# Mutating a nanobody against a DUF7661 domain-containing protein

The starting design is a 119-residue nanobody, modelled against a DUF7661 domain-containing protein from Gammaproteobacteria.

Target sequence: MRLFFNVFGNKMSVERKGEEWLLYQESDTSIRRRVYDIYIPSDIDCDQLAQYLADMYHENATERFSSVEKIKP

Starting nanobody: QVKLQESGGGLVQPGGSLRLSCASSVPISDFIWMGWYRQAPGKQRELVAGISRGGSTYYADSVKGRFTISRDDAKNTVFLQMNSLTTEDTAVYYCNAREVIFDEYVAYWGQGTQVTVSS

Predicted complex (target, then binder):
């Protein structure tokens, strides 16, 4: 299962693999890339992921994009 | 060989405070993430707080506003300041770190430090 988020203007996705959440940078024009700049503990439930990403990436907030929101694929 | 050593646990009365330390044998800048977990007898281990290499923090709802995680890269140490303690905070507290090696999140764990909140 993959969940998609608008992370302060960046489209990202999170995918469960075993005991881990895998984080990807999405692109409209190229293949998604695995990113490793934050770790998402397996304890973070699906409905907490938007808030967790907001906490971990809070310095990326801008006037135009001030929050992290779950979005459609 | 990565080694994490917790300290600062002990017995404290309700409403009291403790500061836990987790000293690393390697620079903590090597880890993408460090965190504190706790496990009470008969319960599952649970995430308490986490801190990224960049200093961003996460707190479980049960400790938000009472606990503060911080890091000191010069001392290779992560801290957990625990205020307004209740008996529900009684547990063994474990330090955890994650490092990216060959596209895997490799985990390192300390041996734990006991925190007991009791009148």
């Amino acid at each position: 299962m993959r969940l998609f988020f608008n992370v302060f203007g960046n489209k990202m996705s999170v995918e469960r693999k075993g005991e881990e959440w895998l984080l990807y940078q999405e692109s409209d024009t190229s293949i998604r890339r695995r990113v490793y700049d934050i770790y998402i503990p397996s304890d973070i439930d699906c409905d907490q992921l938007a808030q967790y990403l907001a906490d971990m990436y809070h310095e990326n907030a801008t006037e135009r994009f001030s929050s992290v929101e779950k979005i459609k694929p | 060989q990565v080694k994490l050593q917790e300290s600062g646990g002990g017995l404290v009365q309700p409403g009291g405070s403790l500061r836990l330390s987790c000293a690393s044998s390697v620079p903590i800048s090597d880890f993408i993430w460090m965190g504190w977990y706790r496990q009470a007898p008969g319960k599952q281990r649970e995430l308490v707080a986490g801190i990224s290499r960049g200093g961003s923090t996460y707190y479980a709802d049960s400790v938000k506003g009472r606990f503060t995680i911080s890091r000191d890269d010069a001392k290779n140490t992560v801290f957990l300041q625990m205020n307004s303690l209740t008996t529900e905070d009684t547990a063994v507290y474990y330090c955890n770190a994650r490092e990216v090696i060959f596209d895997e999140y490799v985990a390192y764990w300390g041996q734990g430090t006991q925190v007991t909140v009791s009148s």

Numbering is sequential along each chain, not an antibody scheme. All structures and binding effects here come from computation, not measurement.

The nanobody covers a target loop, Y36 to I44, and helical residues including Y52 and M56. In CDR1, I32 lies against target Y36, D37 and I38, while W33 meets Y39 and P41 and hydrogen-bonds to Y52. Framework L47 touches target P41 and D43. In CDR2, S56 contacts target M56, and Y58 rests on I44 and Y52. CDR3 gathers around target Y36 and Y39 through R98, V100, D103 and Y105.

Each trial mutates the best design so far, called the template.

## Trial 1: S52→R/R98→V

Relative to the starting design, S52→R/R98→V is predicted to bind better. In CDR2, S52 only grazes target M56, whereas arginine forms a salt bridge with D37, lies against I38 and hydrogen-bonds to the M56 backbone. In CDR3, V98 keeps contact with target Y39 but gives up the hydrogen bond, and binder I32 shifts onto Y39. The new charge pair may help, though neither mutation is tested alone. Both enter the template.

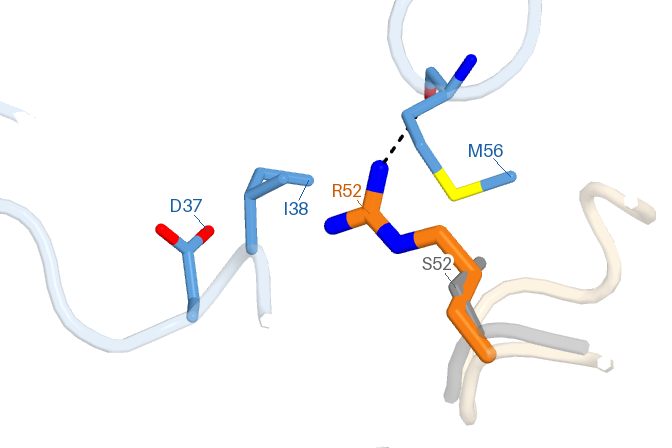
S52→R near target D37, I38 and M56, with the old side chain gray, the new one orange and target residues blue. These views use one predicted model apiece and draw its polar contacts as dashes; the description keeps to bonds found in a majority of the models.

## Trial 2: Y58→I/D103→F

With Y58→I/D103→F, the predicted hold on the target is looser. I58 still reaches target Y52 and picks up M56, but loses I44, while F103 touches Y36 as aspartate does. The shorter side chain at 58 is a plausible cause. The template stays.

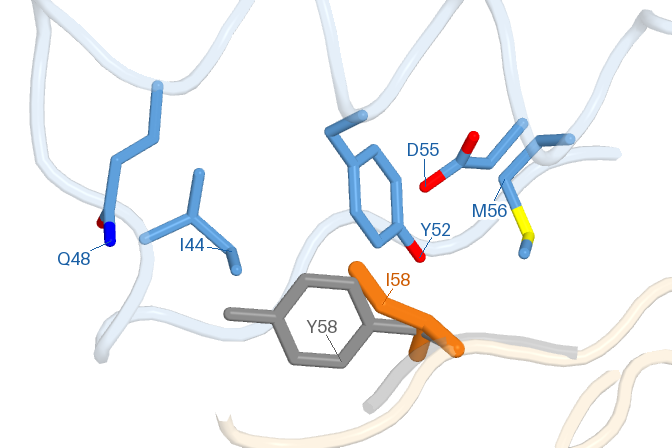
Y58→I among target I44, Y52 and M56.

## Trial 3: W33→V/D103→R

Judged against the template, W33→V/D103→R is predicted to diminish binding greatly. The variant cannot be placed reliably, so its contacts are unknown. Valine may be too small to span target Y39, P41 and Y52 as tryptophan does, but R103 could contribute too.

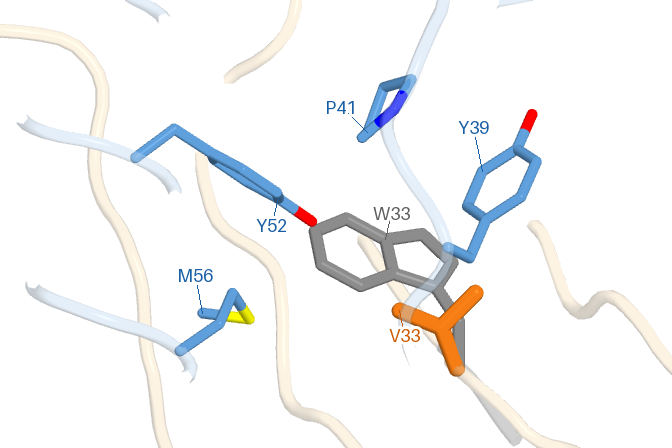
W33→V overlaid on the template's pose, near target Y39, P41 and Y52.

## Trial 4: D103→N/Y105→L

For D103→N/Y105→L, predicted affinity is essentially unaltered. L105 keeps contact with target Y39 but loses tyrosine's hydrogen bonds to the Y36 and I38 backbone. New bonds from the N103 backbone to target Y36, and from R52 to the D37 backbone, may compensate. The template stays.

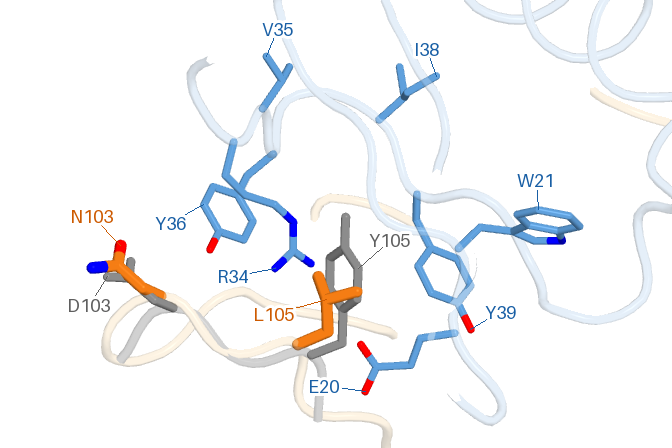
D103→N/Y105→L near target Y36, I38 and Y39.

## Trial 5: R52→P

Relative to the template, R52→P is expected to bind about the same. Proline touches target M56 and cannot form a salt bridge, but neighbouring binder R53 now pairs with target D37, and G54 bonds to it backbone to backbone. Engaging D37 may matter more than which residue does it. The template keeps R52.

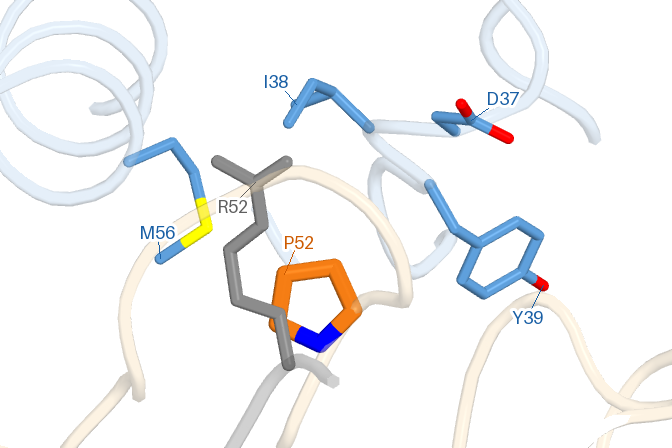
R52→P near target D37, I38 and M56.

## Trial 6: I32→V/V98→T

I32→V/V98→T loosens the modelled hold. I32 sits against target Y39, which the shorter valine only brushes, and T98 puts a polar hydroxyl where valine met that ring. Poorer hydrophobic cover of Y39 is a reasonable explanation, though several contacts elsewhere also go. Both mutations are dropped.

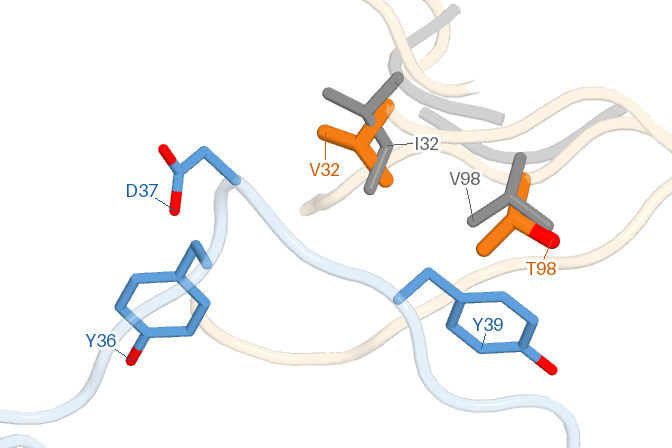
I32→V/V98→T near target Y36, D37 and Y39.

## Trial 7: I32→M/Y58→K

Judged against the template, I32→M/Y58→K confers much weaker predicted binding. M32 trades target Y39 for Y36, and K58 leaves I44 and Y52 for M56. Binder L47 also loses target P41 and D43. Lysine seems a poor substitute for a ring on this hydrophobic patch, though methionine may share the blame.

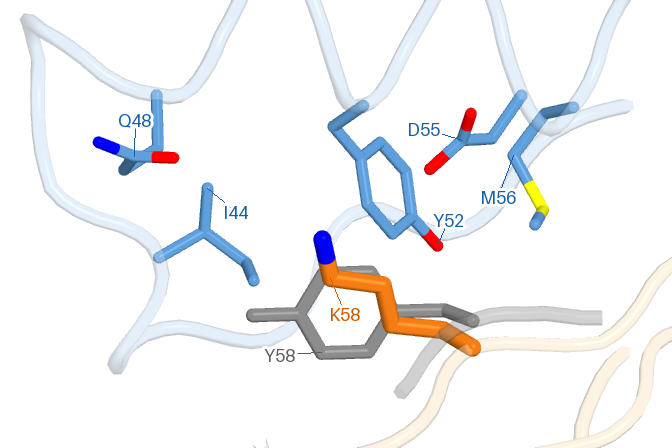
Y58→K among target I44, Y52 and M56.

## Trial 8: S56→P/Y58→W

Predicted affinity improves with S56→P/Y58→W. Proline gives up serine's hydrogen bonds to target M56 and H58 and nestles against both instead. Tryptophan keeps tyrosine's partners, target I44 and Y52. A stiffer CDR2 and a broader ring could each help. Both join the template.

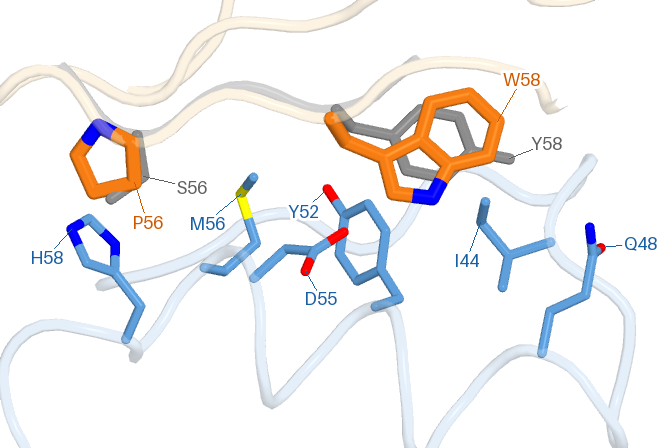
S56→P/Y58→W near target I44, Y52, M56 and H58.

## Trial 9: T57→Y

Relative to the template, T57→Y is predicted to bind worse. Either residue at this CDR2 position makes only glancing contact with target D55 and M56, so the contacts do not explain the loss. T57 stays.

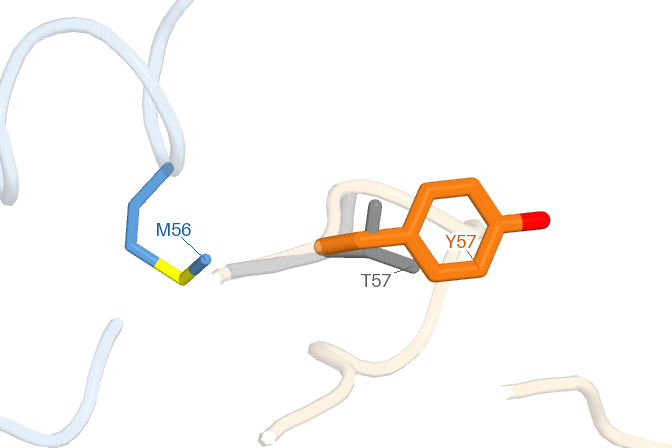
T57→Y beside target M56.

## Trial 10: P56→I

With P56→I, the computed hold is looser. Isoleucine touches target M56 and H58 just as proline does, but the salt bridge from binder R52 to target D37 disappears. Proline may therefore work partly by shaping CDR2, and it stays.

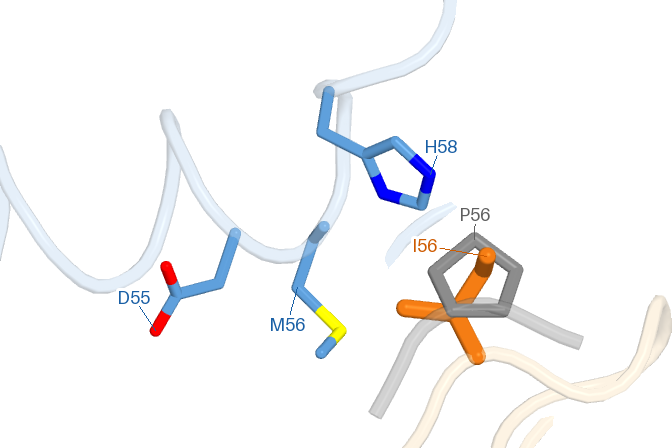
P56→I near target D55, M56 and H58.

## Trial 11: D103→I

D103→I confers no appreciable change in predicted binding. Both residues lie against target Y36 and hydrogen-bond to it through their backbone, which suggests the negative charge is dispensable. The template keeps D103.

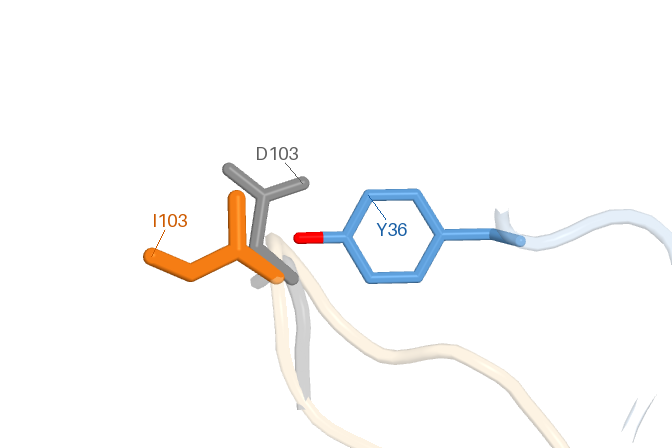
D103→I beside target Y36.

## Trial 12: R52→W/V98→M

For R52→W/V98→M, predicted affinity is severely compromised. W52 touches target I38, Y52 and M56 but loses arginine's salt bridge and hydrogen bonds, while M98 still meets Y39. Leaving target D37 without a replacement partner may be the cost, though the pair is not separated.

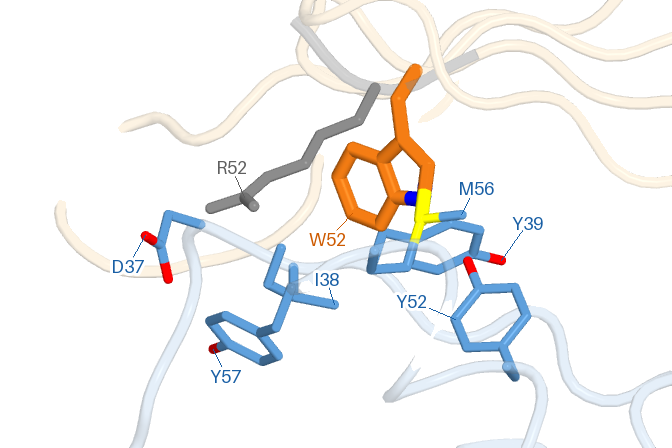
R52→W near target D37, I38, Y52 and M56.

## Trial 13: W58→L

Relative to the template, W58→L is expected to bind far worse. No dependable pose emerges, but this lone mutation points squarely at position 58. Leucine is hydrophobic too, so target I44 and Y52 seem to need the breadth of an aromatic ring.

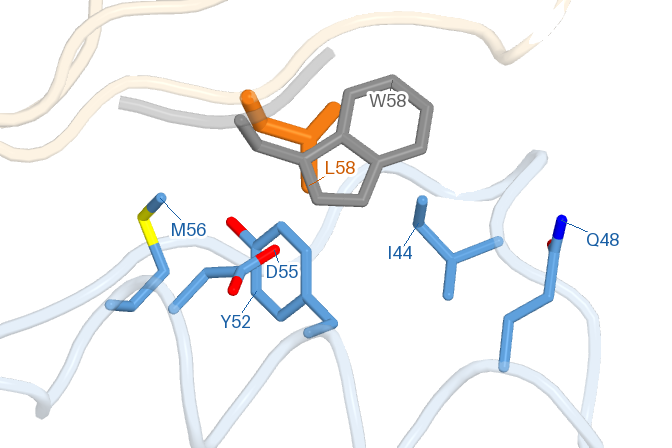
W58→L overlaid on the template's pose, near target I44 and Y52.

## Trial 14: R52→L/W58→D

R52→L/W58→D makes the predicted hold much looser. L52 touches target I38, Y39 and M56 but offers D37 no charge partner. D58 keeps target Y52, loses I44 and brings a negative charge close to D55. Either mutation could be damaging.

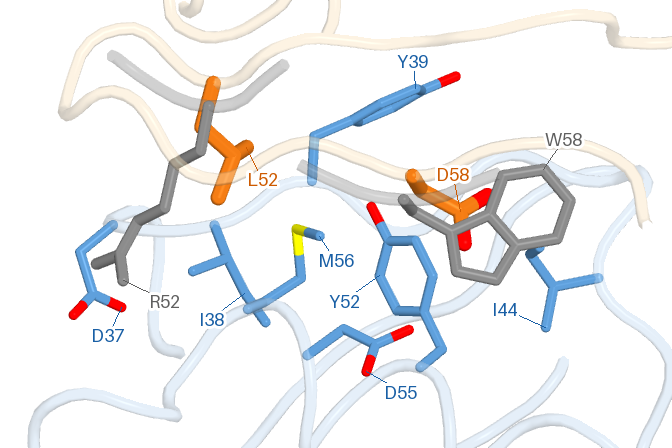
R52→L/W58→D near target D37, I44, Y52 and D55.

## Trial 15: D103→H

Judged against the template, D103→H leaves predicted binding about where it was. Histidine stays against target Y36 without the backbone hydrogen bond, so that bond also looks dispensable. D103 remains.

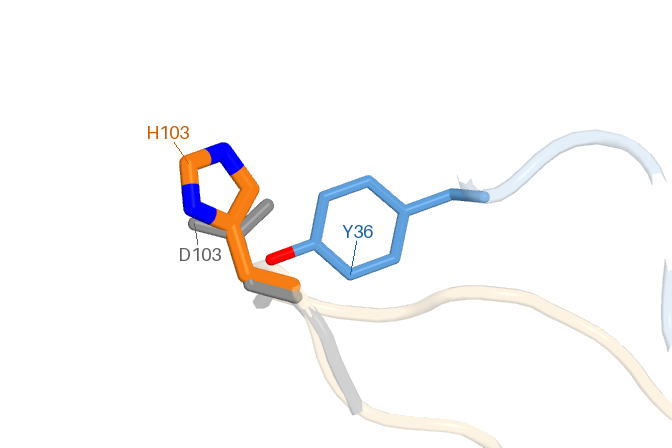
D103→H beside target Y36.

## Trial 16: R52→Y/D103→F

Predicted affinity falls sharply with R52→Y/D103→F. Tyrosine at binder 52 keeps only target I38, losing D37 and M56. F103 touches target Y36 without the backbone bond. Since histidine loses that bond harmlessly, position 52 is the likelier cause, although F103 is never tested alone.

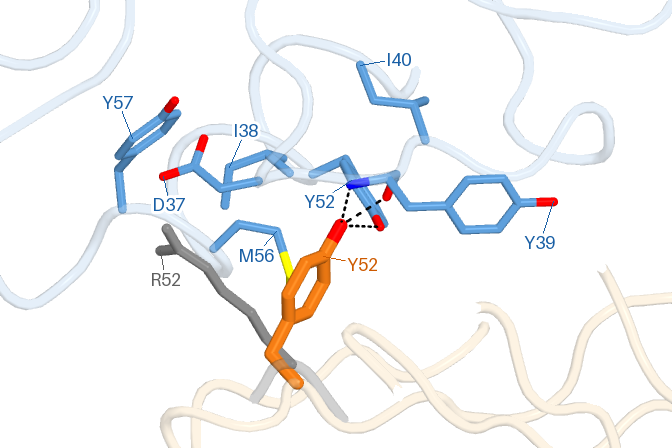
R52→Y near target D37, I38 and M56.

## Trial 17: D103→V/Y105→I

Relative to the template, D103→V/Y105→I is predicted to bind far worse, and its placement is uncertain. Isoleucine cannot make the side-chain hydrogen bond from Y105 to the target I38 backbone, but neither can the leucine tolerated in trial 4. Two β-branched residues might distort CDR3, though that is speculation.

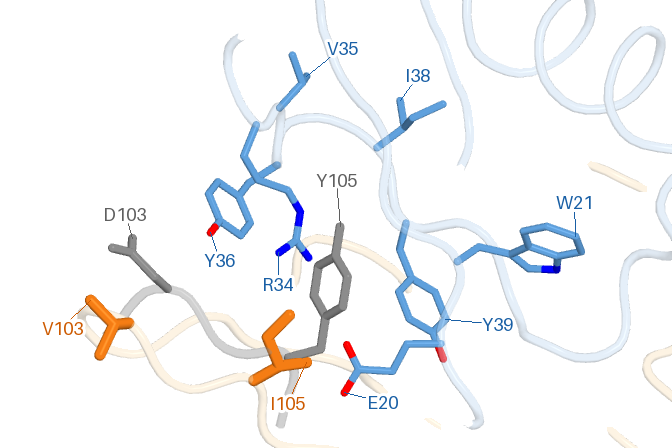
D103→V/Y105→I overlaid on the template's pose, near target Y36, I38 and Y39.

## Trial 18: W33→F

With W33→F, the predicted hold is tighter. Phenylalanine keeps target Y39 and P41, loses the hydrogen bond to Y52 and gains M56. Binder L47 adds a backbone hydrogen bond to target D43. The smaller ring may let the surfaces settle together better. F33 enters the template.

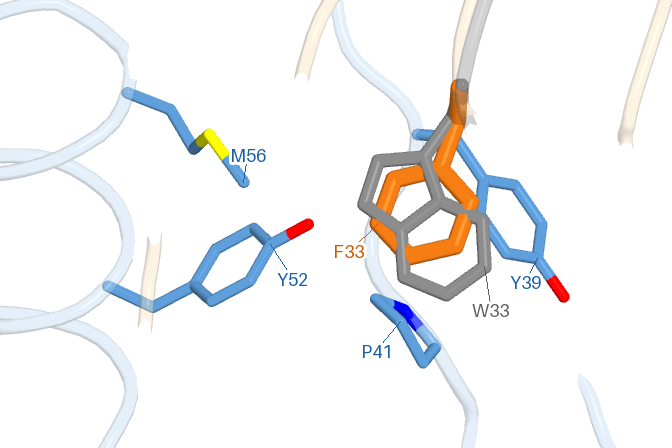
W33→F among target Y39, P41, Y52 and M56.

## Trial 19: I32→V/F33→I

I32→V/F33→I confers greatly diminished predicted binding, with no trustworthy pose to inspect. Both mutations shrink side chains that cover target Y39, and one removes the ring against P41 and M56. Lost packing is plausible but cannot be pinned on either alone.

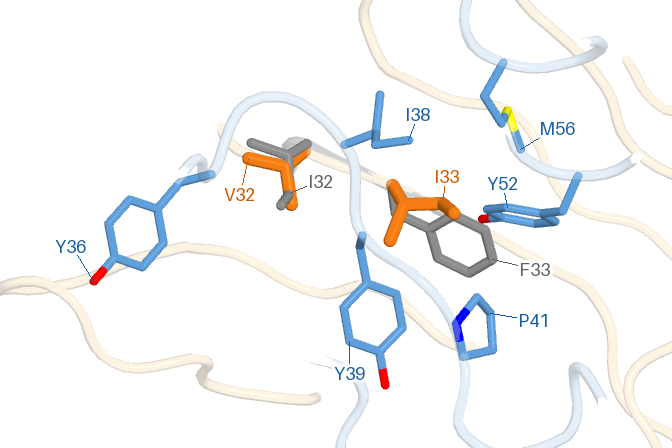
I32→V/F33→I overlaid on the template's pose, near target Y39, P41 and M56.

## The resulting design

The best design is the trial 18 variant, carrying W33→F/S52→R/S56→P/Y58→W/R98→V. It has a confidently modelled interface and is predicted to bind far better than the start.

Final nanobody: QVKLQESGGGLVQPGGSLRLSCASSVPISDFIFMGWYRQAPGKQRELVAGIRRGGPTWYADSVKGRFTISRDDAKNTVFLQMNSLTTEDTAVYYCNAVEVIFDEYVAYWGQGTQVTVSS

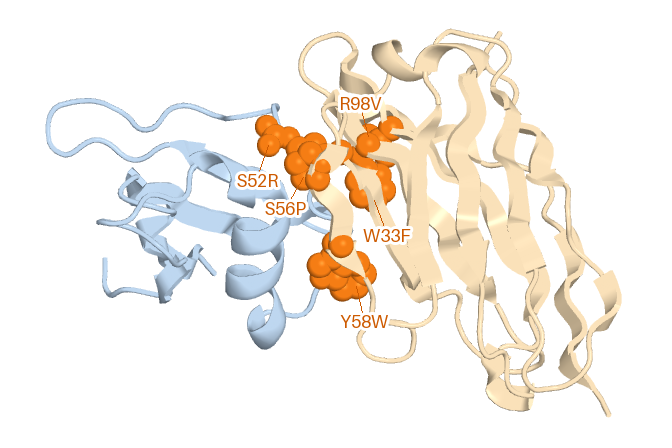
The whole final complex, with the target pale blue, the binder pale orange and side chains that differ from the start as orange spheres.

## What this target wants

The predictions favor aromatic rings at two binder positions: phenylalanine at 33, against target Y39, P41 and M56, and a broad ring such as tryptophan at 58, over I44 and Y52. They also favor a positive partner for target D37, supplied by R52 or, with proline there, by R53. Proline at 56 suits target M56 and H58, while I32, V98 and Y105 cover Y39. Position 103, beside target Y36, is more forgiving, accepting isoleucine or histidine.

On the same predictions, avoid aliphatic side chains at 33 and 58, a charge at 58, bulky uncharged residues at 52, isoleucine at 56 and tyrosine at 57. Be wary of shortening I32 or combining V103 with I105. Many of these warnings rest on paired mutations, so they are less certain than those from W58→L, P56→I and T57→Y.